The target is a gammaproteobacterial protein containing the N-terminal domain of a ribosomal RNA adenine methylase, and the binder is a nanobody.

Target sequence: MSTVPQHRARKRFGQNFLRDLGIISRIVRAVGPRSADRLVEIGPGQGALTEPLLEAAGHLEVIELDRDLIPGLRVQFFNYPDFVIHEGDALKFDFAALKGDGPALRVVGNLPYNISTPLIIHLLAAGSAIEDMHFMLQKKSLNA

Starting nanobody: EVQLVESGGGLVQAGGSLRLSCVASGITVSTHVIAWYRQPPGNERDWVATIYRDIIDYADSVKGRFTVSRDNAKNTLYLQMNSLEPEDTATYYCWDYQNSIWGQGTLVTVSS

Here is the predicted structure of the unmutated complex.
């Protein structure tokens, strides 16, 4: 899977970084966040999608499994009082409970391939708690 | 290539002080999210502190005793540890959040 990773990735990083920013911008436009929406990002990682979503909506809840990423998210988005972090596994997360009596959830994520299908199935099982989903699937590096 | 190298660990009596250094190469510490973690002997690693630009956050267990600072000219992060207690005994690591790169660690032993 990861075969000629470092050297080619480094040279392409600048170009891929610019294309990645373009892809992120397209996702945010496709989502079209509004202030009344209940927006949930799954797997924020280092916050690359998180920042433009927060800027567009003014609020965002995220679900992050990796506890090592939580302190970084807190400091990066310290100045956004309506940023909420849920530590947990999205595959086990109770989205109906999160929705509660509020609006149905709009779910967004840039996901590794291996969890996308089980996550989509889990979200579909939450039924009317979910208004829509917007996912981008991460590709893995290939050999040269 | 991103590299983080910690130093400054050692043996200190309870109540004492140490300053740890984390020298970075391949990244610029002033634009990255960098954290200090520690791993006590035989235990999981614990978060200690994180710095991003002008925002610094500390674990409750070290607030008021530990201070993070940065020297941009030397591309170096520091952890000043005061009022050390035996439970602060651990291998201390710095971590670059964006690249998920850990340093090799520096051992701090606090004797009672």
């Amino acid at each position: 899977m990861s075969t000629v990773p470092q050297h080619r990735a480094r040279k392409r990083f600048g170009q891929n970084f610019l294309r990645d920013l373009g892809i992120i911008s397209r996702i945010v436009r496709a989502v079209g966040p509004r202030s009344a929406d209940r927006l949930v990002e799954i797997g924020p990682g280092q916050g690359a999608l998180t920042e433009p979503l927060l800027e567009a909506a003014g609020h965002l809840e995220v679900i992050e499994l990796d506890r090592d990423l939580i302190p970084g998210l807190r400091v990066q988005f310290f100045n956004y009082p309506d940023f909420v972090i849920h530590e947990g596994d999205a595959l086990k997360f109770d989205f109906a409970a999160l929705k509660g009596d509020g609006p149905a959830l709009r779910v967004v994520g840039n996901l590794p391939y291996n969890i996308s299908t089980p996550l989509i199935i889990h979200l579909l099982a939450a039924g009317s708690a979910i208004e829509d989903m917007h996912f981008m699937l991460q590709k893995k590096s290939l050999n040269a | 290539e991103v590299q983080l190298v910690e130093s400054g660990g050692g043996l200190v009596q309870a109540g004492g002080s140490l300053r740890l250094s984390c020298v970075a190469s391949g990244i610029t510490v002033s634009t990255h999210v960098i954290a200090w973690y520690r791993q006590p002997p035989g235990n999981e690693r614990d978060w200690v502190a994180t710095i991003y630009r002008d925002i610094i956050d500390y674990a409750d267990s070290v607030k008021g005793r530990f201070t993070v600072s940065r020297d941009n000219a030397k591309n170096t992060l520091y952890l000043q540890m005061n009022s050390l207690e035996p439970e602060d005994t651990a291998t201390y690591y710095c971590w670059d959040y964006q690249n998920s790169i850990w340093g090799q660690g520096t051992l701090v032993t606090v004797s009672s």

The site is a largely helical stretch of the target from Asp68 to Phe78, together with the loop carrying Gly45 and Gln46. The nanobody's CDR2 lies near target Val75, CDR3 reaches the loop, and framework residues meet target Asp68 and Pro71. Numbering runs sequentially along each chain, without an antibody scheme.

All structures and effects here come from structure prediction and may not reflect real binding. Each variant is built on, and compared with, the best design so far, called the reference.

## Leucine at 100

Is Ser100Leu predicted to gain affinity? Yes, affinity improves. In CDR3, serine only grazes target Gln46, whereas the longer leucine packs against it, plausibly burying more surface. The pose shifts, adding backbone hydrogen bonds from binder Arg45 to target Arg67 and from binder Gln98 to target Gln46. This variant becomes the reference.

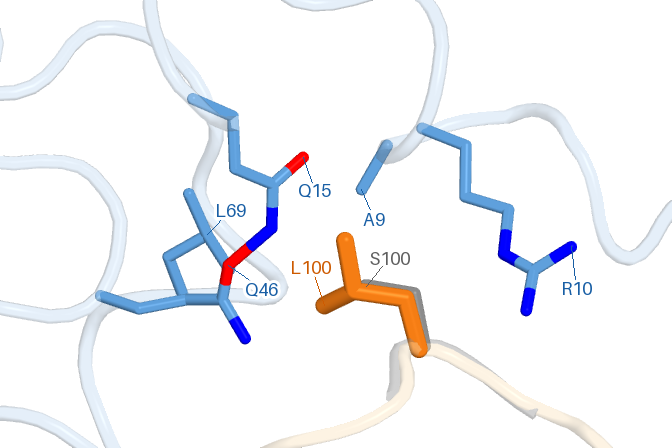
Ser100Leu near Arg10, Gln46 and Leu69, with the old side chain gray, the new one orange and target residues blue. These views use one predicted model apiece and draw its polar contacts as dashes; only those that persist from model to model count as bonds in the text.

## Lysine at 52

Does Tyr52Lys reduce predicted binding? Yes, sharply. The CDR2 tyrosine rests against target Val75 and Gln76, and with lysine no reliable pose emerges. A flexible, charged chain is probably a poor replacement for a broad ring here.

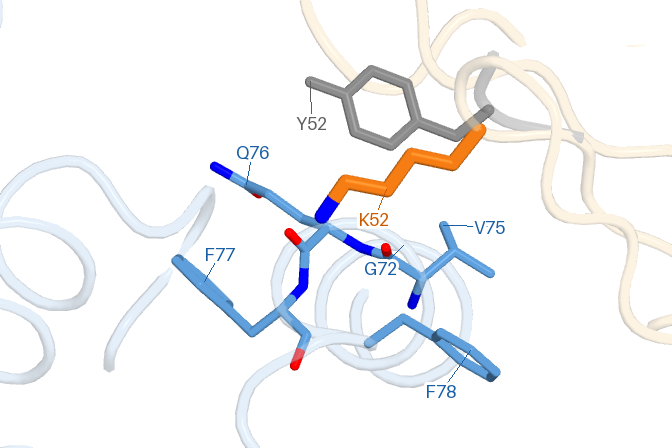
Tyr52Lys beside target Val75 and Gln76.

## Phenylalanine at 50

Does Thr50Phe improve or worsen modelled binding? It worsens it greatly. The small CDR2 threonine sits against target Val75, where a ring may simply not fit. The variant has no dependable pose in which to check this.

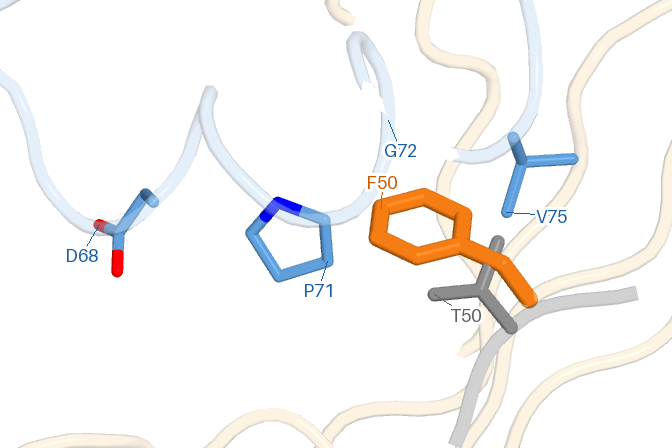
Thr50Phe near target Pro71, Gly72 and Val75.

## Isoleucine at 33, tyrosine at 57

Is Val33Ile + Asp57Tyr expected to raise affinity? No, it lowers it. In CDR2, Tyr57 lies against target Arg74 and Val75 but gives up aspartate's salt bridge to Arg74. In CDR1, residue 33 moves from target Val75 to Gln76, which binder Tyr52 stops touching. The lost charge pair is a plausible cause, though neither substitution is tested alone.

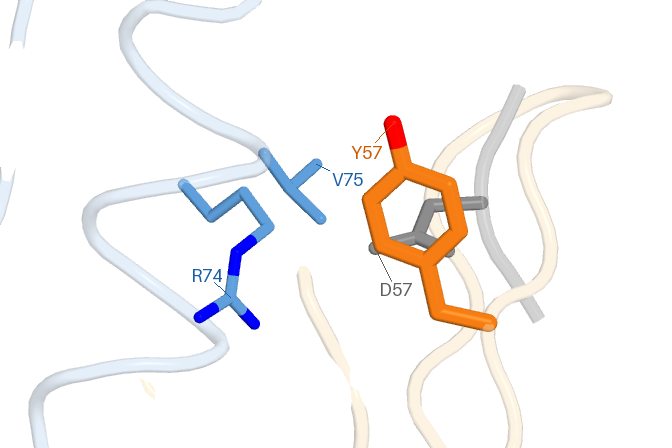
Asp57Tyr beside target Arg74 and Val75.

## Glutamate at 57 and 100

Does Asp57Glu + Leu100Glu weaken predicted binding? Yes, severely, and no credible pose remains. Glu57 keeps the charge that pairs with target Arg74 but lengthens its reach, while Glu100 puts a charge where leucine meets target Gln46. Either could be responsible.

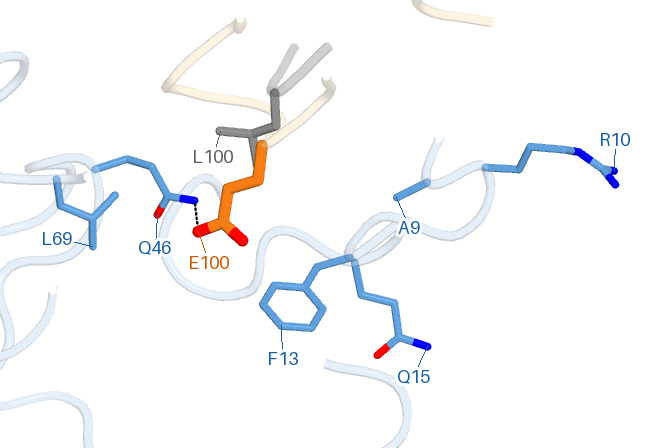
Leu100Glu near target Arg10, Gln46 and Leu69.

## Leucine at 97

Is modelled binding better or worse with Tyr97Leu? It is worse. In CDR3, leucine keeps tyrosine's packing against target Gln46, Leu69 and Gly72, but loses its hydrogen bonds to Gly45, Gln46 and Gln76. The smaller side chain may also fill this space less well than a ring.

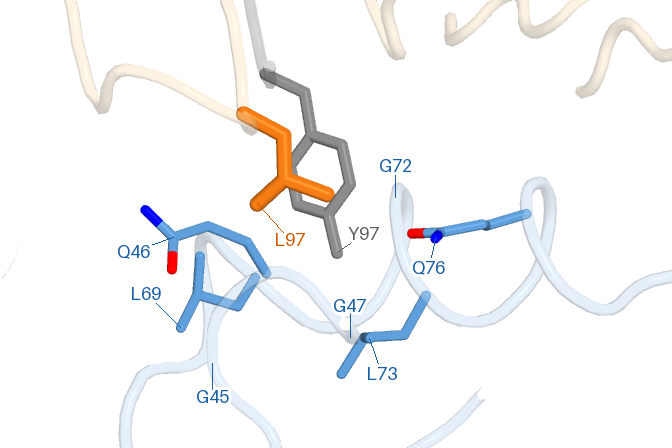
Tyr97Leu among target Gly45, Gln46, Leu69, Gly72 and Gln76.

## Leucine at 33

Does Val33Leu bring a predicted gain in affinity? No, affinity is about the same. Leucine keeps this CDR1 position's contact with target Val75 and also reaches Gly72. There seems to be room for a little more bulk, but no reward for it, so valine stays.

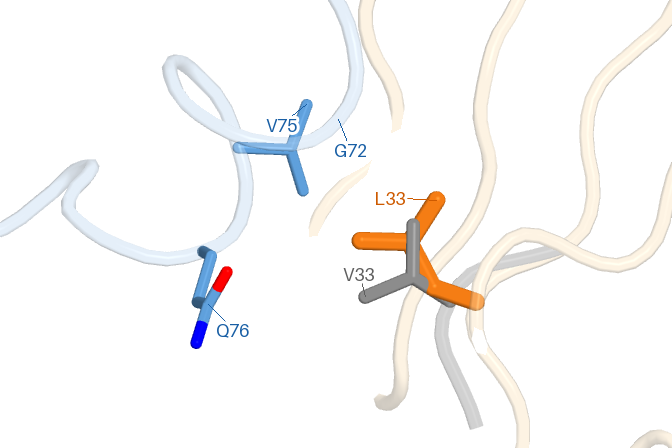
Val33Leu beside target Gly72, Val75 and Gln76.

## Glutamine at 100

Is Leu100Gln expected to reduce binding? Yes, by a large margin. Leucine's packing against target Gln46 gives way to a complex that cannot be placed with confidence. Glutamine is similar in size, so its polar amide may be what suits this spot poorly.

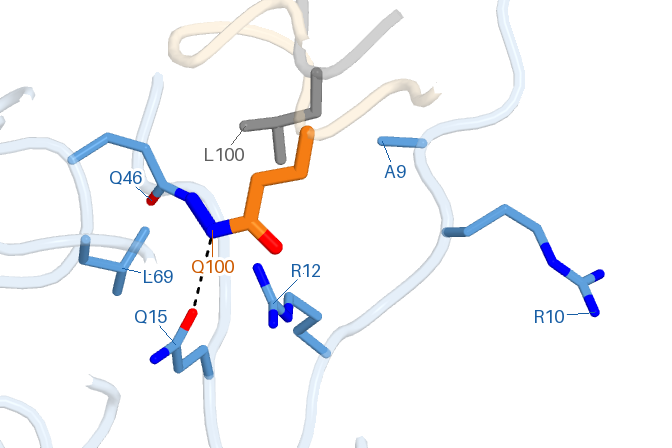
Leu100Gln near target Arg10, Gln46 and Leu69.

## Leucine at 29

Does Val29Leu help or hurt predicted binding? It hurts. Neither residue makes lasting contact with the target, so contacts do not explain the result. An indirect effect on the shape of CDR1 is possible.

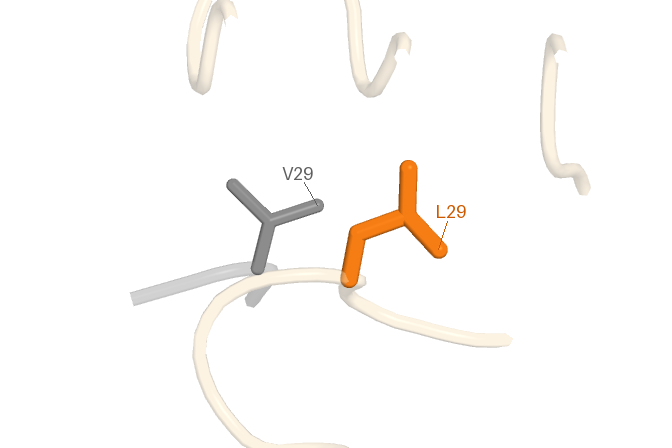
Val29Leu, with no target residue close enough to be drawn.

## Alanine at 100

Does Leu100Ala raise computed affinity? No, it lowers it substantially. Alanine loses the packing on target Gln46 and only brushes Arg10. The pose shifts, breaking hydrogen bonds from binder Tyr97 to target Gln76 and from binder Gln98 to target Gln46. A methyl group seems too small to hold CDR3 as leucine does.

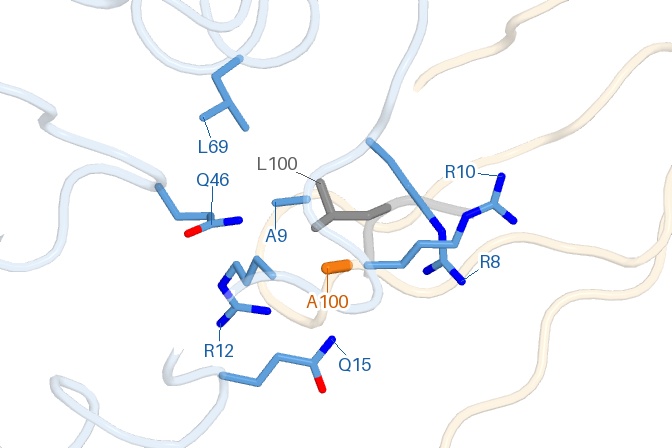
Leu100Ala near target Arg10, Gln46 and Leu69.

## Phenylalanine at 55, serine at 100

Does Ile55Phe + Leu100Ser reduce modelled binding? Yes, drastically, leaving no trustworthy pose. Serine undoes the earlier gain beside target Gln46, while phenylalanine replaces a CDR2 isoleucine nestled against target Val75 and Phe78. The starting nanobody forms an interface with Ser100, which suggests that the ring at 55 adds trouble of its own.

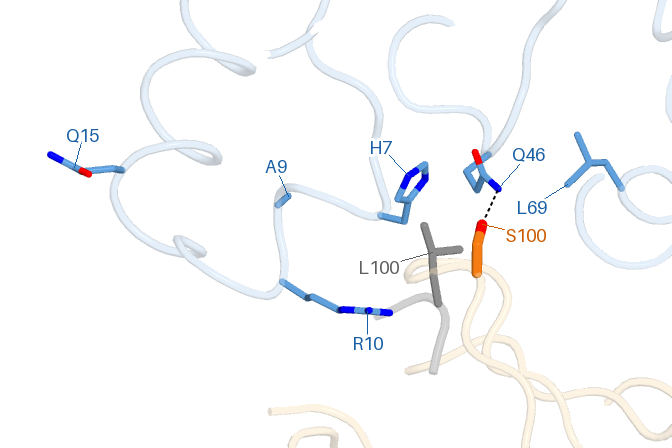
Leu100Ser near target Arg10, Gln46 and Leu69.

## Methionine at 34, phenylalanine at 97

Does Ile34Met + Tyr97Phe improve or worsen predicted binding? It improves it. The pose shifts, and Phe97 gives up tyrosine's hydrogen bonds but adds target Leu73 to its packing on Gln46, Leu69 and Gly72. Residue 34, in CDR1, has no stable target contact before or after.

Set beside Tyr97Leu, this suggests that the ring matters more than the hydroxyl, although Met34 may contribute indirectly. Both substitutions enter the reference.

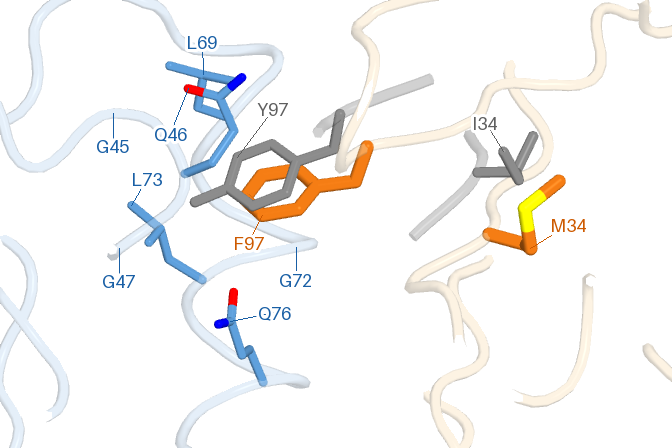
Ile34Met + Tyr97Phe, with target Gln46, Leu69, Gly72 and Leu73.

## Tyrosine at 100

Is Leu100Tyr a predicted gain in affinity? Yes, affinity rises. Where leucine leans on target Gln46, tyrosine packs against Arg10, Asp66 and Leu69, hydrogen bonding to Asp66 and making a backbone hydrogen bond with Arg10. Binder Trp102 also reaches target Asp68, though binder Gln98 loses its bond to target Gln46. A ring with a polar tip appears to suit this mix of charged and nonpolar surface, and the variant becomes the reference.

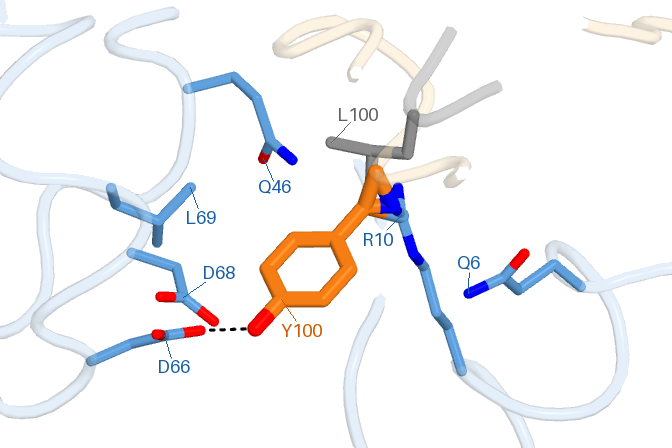
Leu100Tyr among target Arg10, Gln46, Asp66 and Leu69.

## Lysine at 52 in a new background

Does Tyr52Lys reduce predicted binding in this reference? Yes, markedly. Lysine makes only glancing contact with target Val75 and Gln76, where tyrosine packs. The pose shifts, and binder Trp95 leaves target Asp68. The changes in CDR3 apparently cannot make up for the missing CDR2 ring.

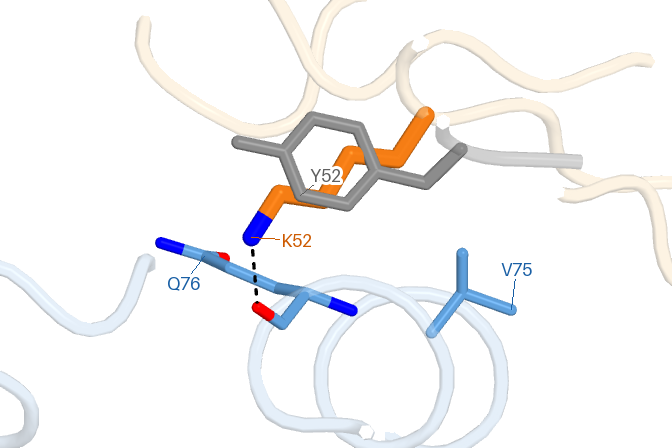
Tyr52Lys beside target Val75 and Gln76.

## Phenylalanine at 100

Is Tyr100Phe expected to improve or worsen binding? It worsens it greatly. Without the hydroxyl, the bonds to target Asp66 and Arg10 disappear, and the ring settles against Phe17, Gln46 and Leu69 in a shifted pose. Binder Trp102 loses target Asp68. The hydroxyl probably anchors the ring, so nonpolar bulk alone is not enough.

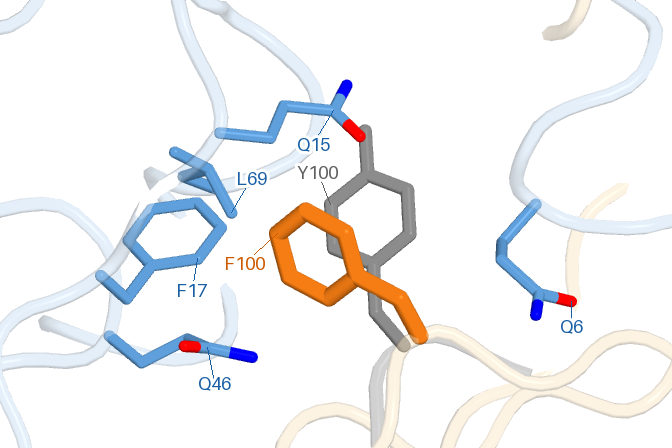
Tyr100Phe near target Phe17, Gln46 and Leu69.

## What the predictions favor

The best design carries Ile34Met + Tyr97Phe + Ser100Tyr. It is predicted to bind far better than the starting nanobody, with a confidently modelled interface.

Final nanobody: EVQLVESGGGLVQAGGSLRLSCVASGITVSTHVMAWYRQPPGNERDWVATIYRDIIDYADSVKGRFTVSRDNAKNTLYLQMNSLEPEDTATYYCWDFQNYIWGQGTLVTVSS

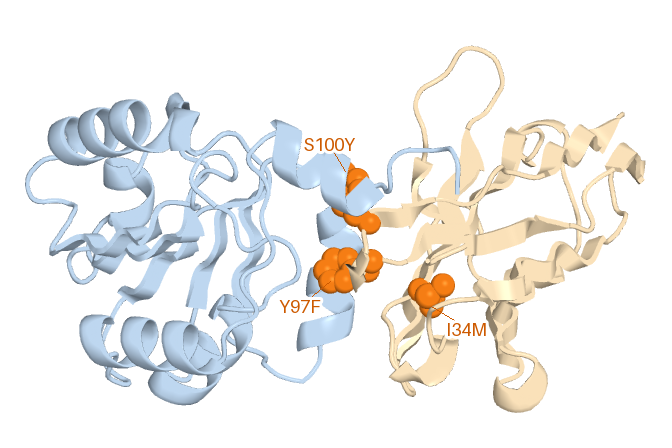
The final complex, with the target pale blue, the binder pale orange and side chains that differ from the start as orange spheres.

In CDR3, the predictions favor an aromatic ring at 97 against target Gln46, Leu69, Gly72 and Leu73, with phenylalanine tested only alongside Met34. At 100 they favor tyrosine, which can both pack and hydrogen bond to target Asp66. Leucine is a lesser option there, while alanine, glutamine and phenylalanine fare badly.

Around target Val75, they favor keeping the binder's small Thr50, aromatic Tyr52 and aliphatic Ile55, with valine or leucine at 33 and Asp57 paired with target Arg74. Binder Tyr37, Arg45 and Trp95 meet target Asp68, and binder Trp47 covers target Pro71, though none of these is varied. The predictions argue against a ring at 50 and probably at 55, lysine at 52, and leucine at 29 or 97.